A binder at this site on a PqqD family protein from the Terrabacteria group faced a mixed chemical problem. Helices and loops put acidic, basic and nonpolar side chains close together, and covering any charged group costs water contacts that a partner must repay.

The target sequence: MKIKEGFVLREIAGKAVVIAVGEASKTFHGMINLNSAGKDIWQGVADGLNEDEIAKRLTEIYEVDLETAKEDTHRLVQKMYEAGVVEG

The starting antibody Fv: VH: EVQLVESGGGVVQPGGSLRLSCVASGFTVRDYTMNWVRQAPGKGLEWVAFVKNNGSEKYYAESVRGRFTISRDDSKNTVFLQMDSLRPEDTAIYYCAKGMKNGDSENRGALMYHWGQGTLVTVSS VL: QSALTQPASVSGSPGQSITISCTGTSSDVGDFDDISWYRQHPGEAPKAIIFDEFLRPSGISNRFSGSKFGNTASLTISGLQAEDEADYYCAAEGSNGQVLFGGGTKVTVL

Every structure here was predicted, and every change in binding came from a computational assessment of those structures, not from measurement. Residues are numbered sequentially along each chain, not by an antibody convention. The starting design, the initial running best, had no reliable placement on the target.

The first design combined light-chain Asp34Gln, Phe54Trp and Leu55Phe, and its interface was predicted to bind worse. It removed a charge from CDR-L1 and enlarged two nonpolar CDR-L2 side chains. With neither version reliably placed, contacts could not explain the loss.

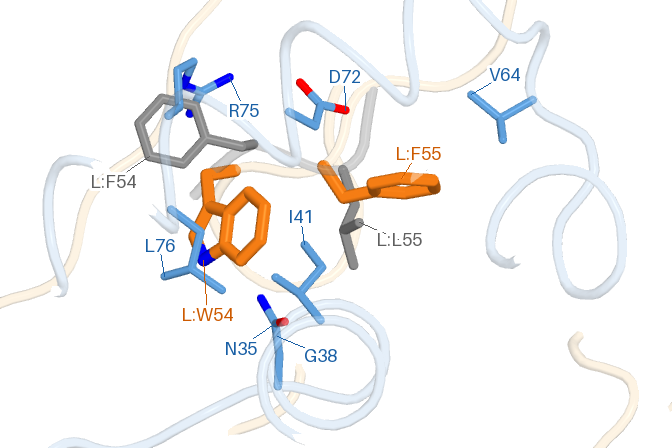
Light-chain Phe54Trp and Leu55Phe near target Ile41, Val64 and Leu76, with the old binder laid onto the new pose, old side chains gray, new ones orange and target residues blue. Throughout, dashed lines are the polar contacts of just the one model drawn; a bond that most other predictions lack is treated as absent in the text.

For heavy-chain Tyr113Ile with light-chain Arg56Ser, predicted affinity declined. CDR-H3 gave up an aromatic ring and CDR-L2 a positive charge, but the pose remained uncertain and neither edit could be singled out.

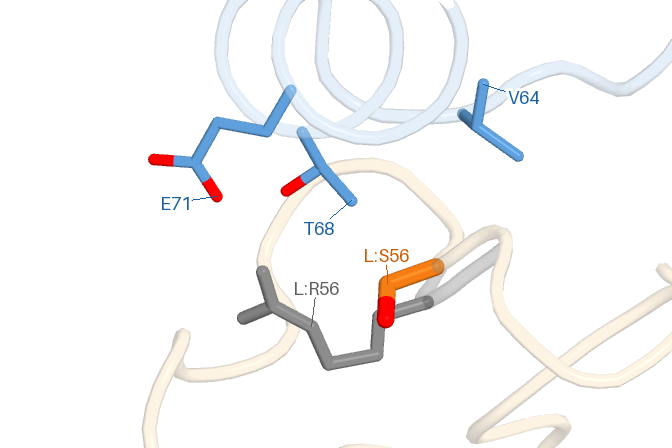
Light-chain Arg56Ser with target Val64, Thr68 and Glu71.

With light-chain Phe54Arg alone, modelled binding improved, making this the running best. A credible pose emerged, with the CDR-L2 arginine lying against target Asp72 and Arg75. Attraction to the aspartate may have helped locate the binder, despite the like charge of Arg75 nearby.

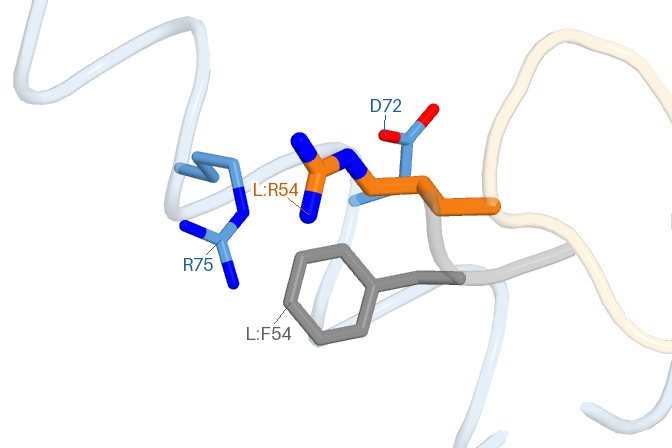
Light-chain Phe54Arg with target Asp72 and Arg75.

With heavy-chain Lys101Arg, Ser105Lys and Met112Leu, the binder was predicted to hold the target less tightly. None of the original CDR-H3 residues had touched the target consistently, and the variant could not be placed, so the cause stayed unclear.

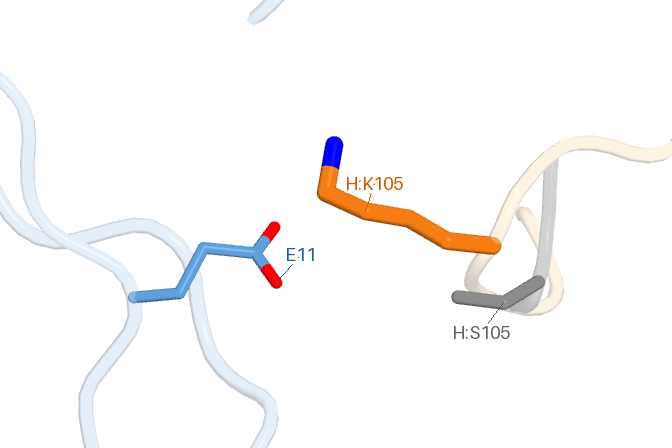
Heavy-chain Ser105Lys with target Glu11.

With heavy-chain Leu111Tyr and light-chain Glu53Gln and Arg54Asn, computed binding came out weaker than for the running best. Heavy-chain Leu111 had made no lasting contact, and light-chain Glu53 had only grazed target Asn35. Losing the arginine's contacts with target Asp72 and Arg75 was a plausible, though unisolated, reason why the pose became uncertain.

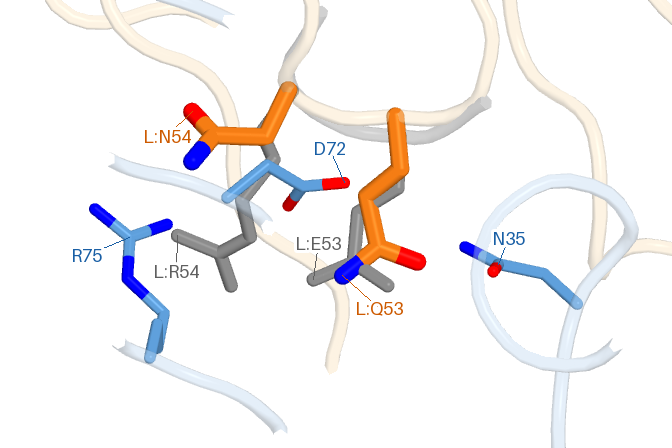
Light-chain Arg54Asn and Glu53Gln with target Asn35, Asp72 and Arg75.

The light-chain Pro57Gln interface was predicted to bind about as well as before. The CDR-L2 proline had brushed target Glu63 and Val64. Glutamine hydrogen-bonded to Glu63, and light-chain Ser58 settled against Val64. A new hydrogen bond may merely replace one to water, which could explain the lack of gain. The edit was not kept.

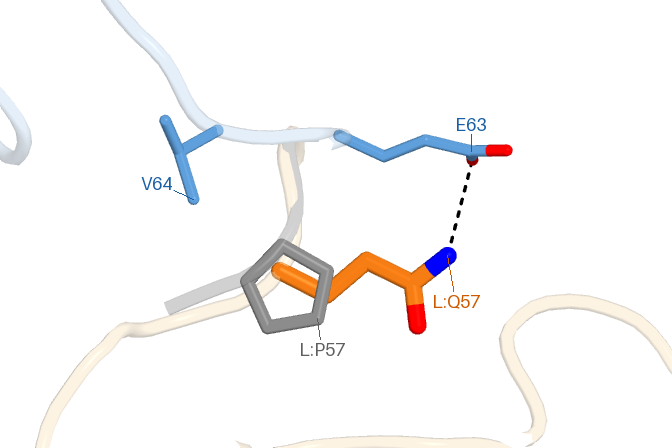
Light-chain Pro57Gln with target Glu63 and Val64.

For heavy-chain Lys98Asn, computed affinity fell. This CDR-H3 lysine had formed a salt bridge with target Glu63, which the shorter, neutral asparagine could not reproduce, and the variant had no dependable pose. As a lone edit, it suggested that the charge pair mattered.

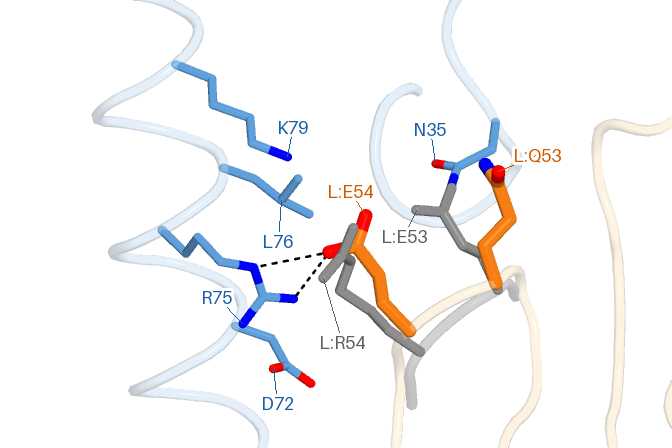
Light-chain Arg54Glu and Glu53Gln with target Asn35, Asp72 and Arg75.

Between those two designs in the order of testing came light-chain Glu53Gln with Arg54Glu, for which predicted affinity declined sharply against the same running best. No reliable pose remained. Reversing the charge at position 54 would have set an acid beside target Asp72. Since the earlier neutral asparagine accompanied a smaller loss, repulsion was a reasonable inference, although both designs carried other edits.

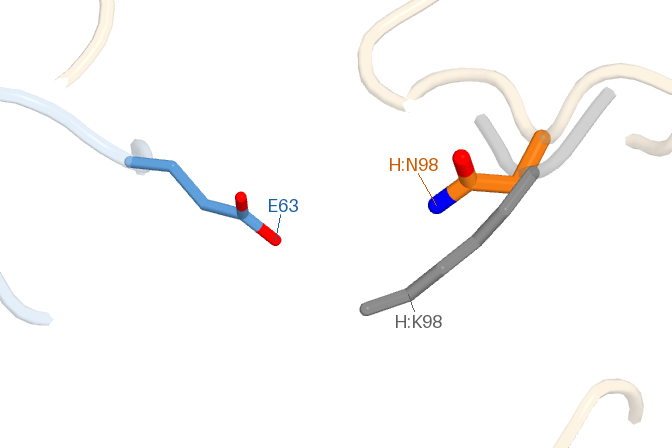
Heavy-chain Lys98Asn with target Glu63.

On combining heavy-chain Lys101Arg with light-chain Glu53Asp, modelled binding improved, and both edits entered the running best. Heavy-chain position 101 made no consistent contact before or after. The shorter light-chain aspartate turned a glancing touch on target Asn35 into a hydrogen bond. Nearby, light-chain Asp31 met target Lys15, and light-chain Asp52 packed and hydrogen-bonded with target Tyr62, while light-chain Phe51 left target Tyr62 and Val64. The contacts suggested a better-positioned carboxylate, but the edits were not tested separately.

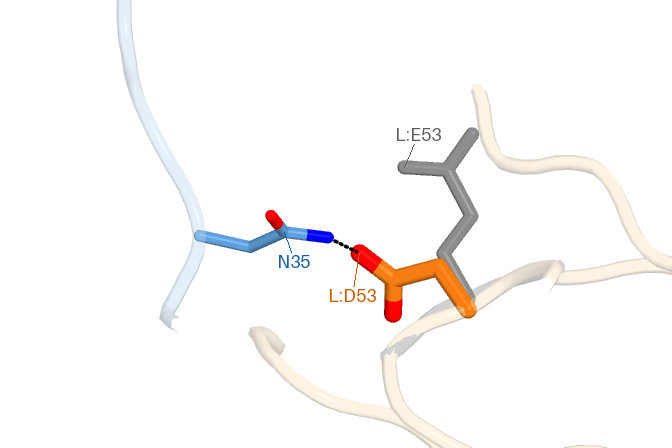
Light-chain Glu53Asp with target Asn35.

With heavy-chain Gly103Val and light-chain Arg54Phe, the binder was predicted to bind far less tightly. The arginine had by now formed a salt bridge with target Asp72, which phenylalanine could not supply. The glycine had no regular contact, although valine could have restricted the shape of CDR-H3. Without a trustworthy pose, these possibilities could not be separated.

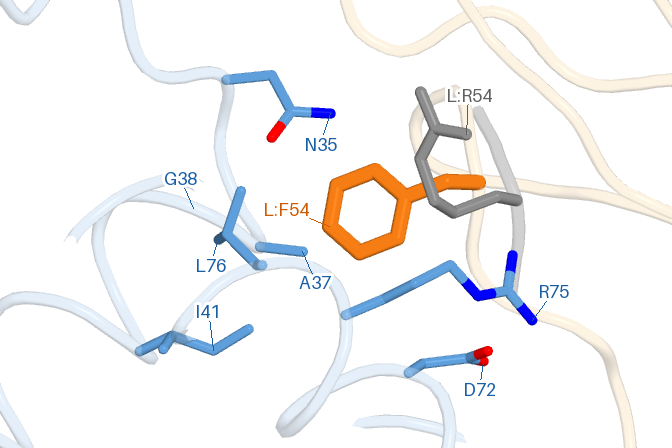
Light-chain Arg54Phe with target Ala37, Ile41, Asp72 and Leu76.

With heavy-chain Tyr113Leu and light-chain Arg54Phe, computed binding came out stronger than for the running best, and both were kept. The pose shifted, and position 54 traded target Asp72 and Arg75 for Ala37, Gly38, Ile41 and Leu76, a nonpolar patch suited to an aromatic ring. Heavy-chain Leu113 lay against target Glu63, as tyrosine had. Light-chain Asp34 gained a hydrogen bond to target Asn35 but lost packing on Ser36. Light-chain Phe51 regained target Tyr62 and Val64 as light-chain Asp52 released Tyr62.

The same phenylalanine had been present in the start and in the preceding design, so its value seemed to depend on the surrounding sequence letting it reach this patch.

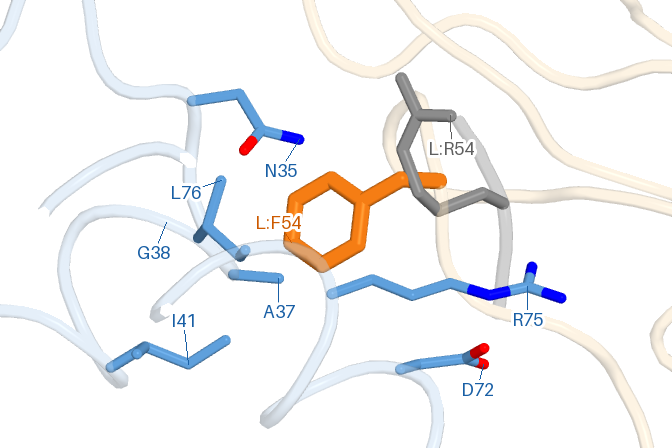
Light-chain Arg54Phe with target Ala37, Gly38, Ile41 and Leu76.

The light-chain Arg56Tyr interface was predicted to bind far worse. This CDR-L2 arginine had rested on target Thr68, formed salt bridges with Glu71 and Asp72, and made a backbone hydrogen bond to Asp72, despite Arg75 nearby. Tyrosine offered bulk without charge, probably explaining why no clear pose survived.

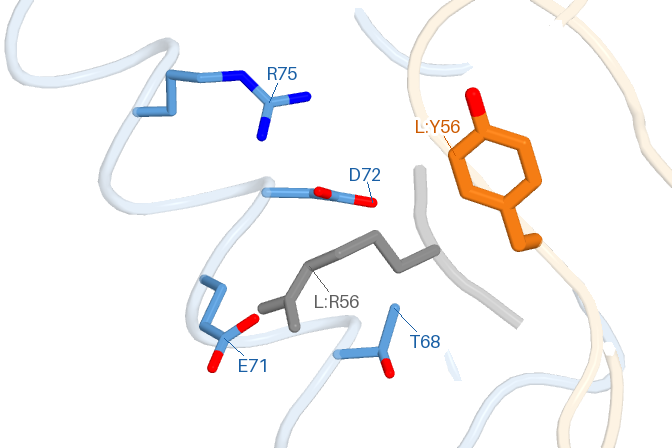
Light-chain Arg56Tyr with target Thr68, Glu71, Asp72 and Arg75.

For light-chain Asp34Phe, expected affinity dropped steeply. The CDR-L1 aspartate had hydrogen-bonded to target Asn35 and Ser36, including the serine's backbone. A phenyl ring could not replace those bonds and may have crowded this polar spot. The variant could not be reliably placed.

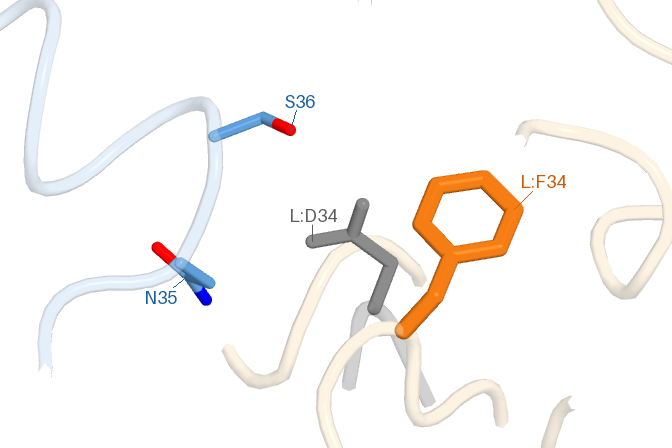
Light-chain Asp34Phe with target Asn35 and Ser36.

With light-chain Asp34Ser, Phe51Tyr and Phe54Met, modelled binding suffered greatly. These edits shortened the partner of target Asn35 and Ser36, added a hydroxyl to the framework ring against target Tyr62 and Val64, and replaced the ring on the nonpolar patch with a flexible chain. Any of them could have unsettled the pose.

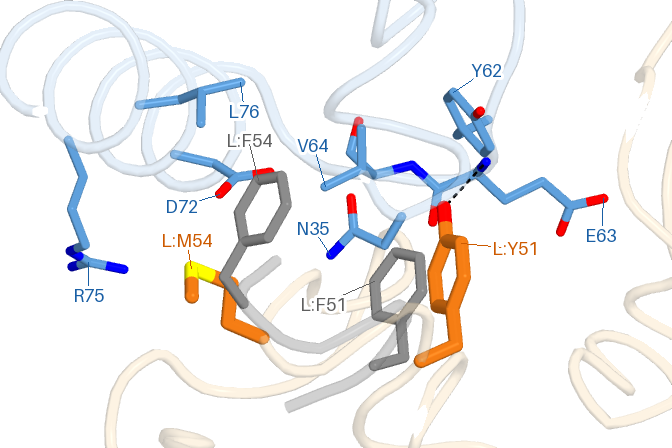
Light-chain Phe54Met and Phe51Tyr with target Tyr62, Val64 and Leu76.

With light-chain Leu55Val and Arg56Pro, the binder was predicted to hold far less tightly. Leucine had packed against target Ala37 and Tyr62, which the shorter valine might not reach. Proline removed the charge that paired with target Glu71 and Asp72 and may also have distorted the loop. No dependable pose remained to distinguish these effects.

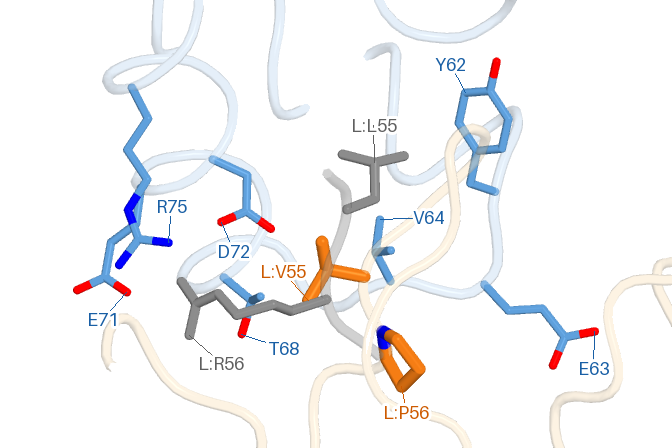
Light-chain Arg56Pro and Leu55Val, laid onto the earlier design's pose, with target Tyr62, Glu71 and Asp72.

With heavy-chain Ser105Lys alone, computed binding came out stronger than for the running best, and the edit was carried forward. Serine had made no consistent contact, whereas lysine hydrogen-bonded to target Ser36. Its reach apparently outweighed the proximity of target Lys39. This edit had earlier belonged to a losing trio on a different background, a reminder that a group's outcome need not apply to each member.

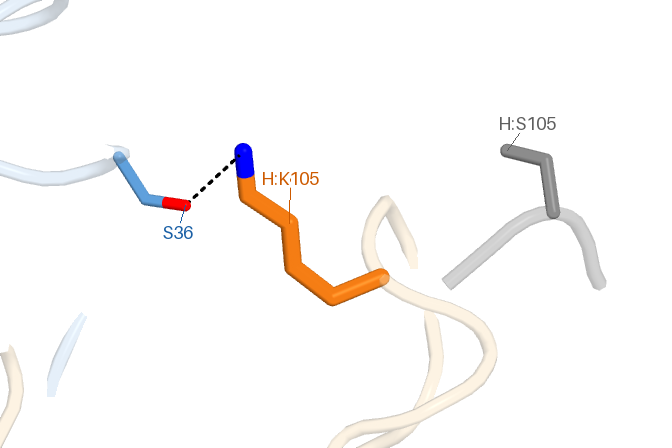
Heavy-chain Ser105Lys with target Ser36, the old binder laid onto the new pose.

For light-chain Asp31Tyr, Asp34Glu and Asp53Tyr, the interface was predicted to bind much worse. Asp31 had touched target Lys15, Asp34 had bonded to target Asn35 and Ser36, and Asp53 had bonded to Asn35. All three replacements were larger and two were uncharged, which plausibly disrupted a close polar fit. The placement became uncertain.

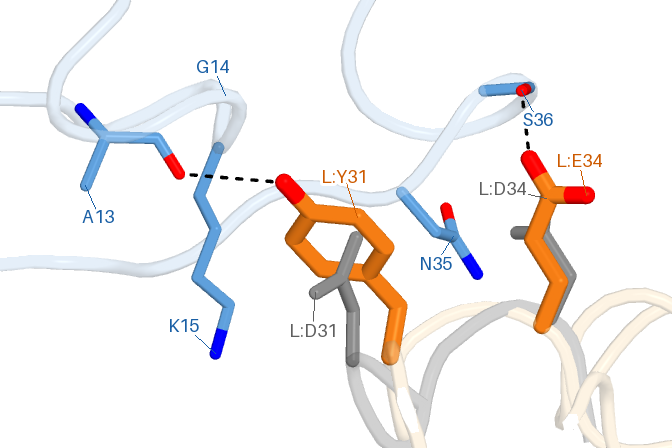
Light-chain Asp34Glu and Asp31Tyr with target Lys15, Asn35 and Ser36.

For heavy-chain Asn102Arg and Gly103Val with light-chain Pro57Val, predicted affinity improved, and all three were kept. Two previously unengaged CDR-H3 positions now reached the target: Arg102 lay against target Tyr62, and Val103 packed against target Ile61 with a hydrogen bond between their backbones. Heavy-chain Arg101 gained a backbone hydrogen bond to target Glu63, while heavy-chain Lys105 formed a salt bridge with target Asp40 and touched Ile61.

Light-chain Val57 only grazed target Thr68, and light-chain Asp31, Phe51 and Ser58 lost, respectively, packing on target Lys15, packing on Val64 and a hydrogen bond to Asp65. Broader CDR-H3 engagement probably outweighed these losses, though no single edit could be credited.

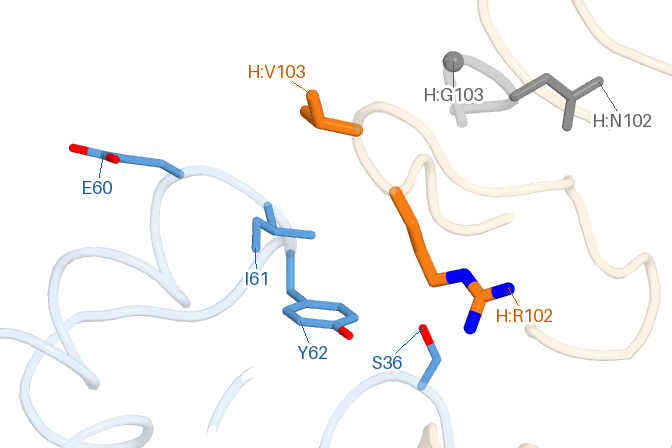
Heavy-chain Asn102Arg and Gly103Val with target Ile61 and Tyr62, the old binder laid onto the new pose.

This design was the overall best, with a confidently modelled interface and far better predicted binding than the start. It carried heavy-chain Lys101Arg, Asn102Arg, Gly103Val, Ser105Lys and Tyr113Leu, plus light-chain Glu53Asp and Pro57Val. Light-chain position 54 had returned to phenylalanine.

Its sequence: VH: EVQLVESGGGVVQPGGSLRLSCVASGFTVRDYTMNWVRQAPGKGLEWVAFVKNNGSEKYYAESVRGRFTISRDDSKNTVFLQMDSLRPEDTAIYYCAKGMRRVDKENRGALMLHWGQGTLVTVSS VL: QSALTQPASVSGSPGQSITISCTGTSSDVGDFDDISWYRQHPGEAPKAIIFDDFLRVSGISNRFSGSKFGNTASLTISGLQAEDEADYYCAAEGSNGQVLFGGGTKVTVL

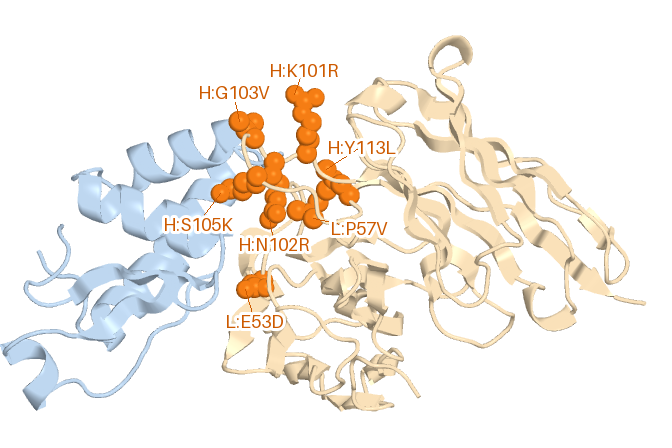
The whole final complex, with the target pale blue, the binder pale orange and side chains that differ from the start as orange spheres.

The predictions favored matching each patch with its own chemistry. On the light chain, this meant short carboxylates at 34 and 53 for target Asn35, phenylalanine at 54 for target Ala37, Gly38, Ile41 and Leu76, nonpolar side chains at 51 and 55 for target Tyr62, and arginine at 56 for target Glu71 and Asp72. On the heavy chain, they favored lysines at 98 and 105 for target Glu63 and Asp40, respectively, with Arg102, Val103 and Leu113 packing along target Ile61 to Glu63. They disfavored removing the charge of heavy-chain Lys98 or light-chain Arg56 and putting bulky residues at the polar contacts around target Asn35. The preference at light-chain 54 depended on the pose, so it should be rechecked whenever other interface residues change.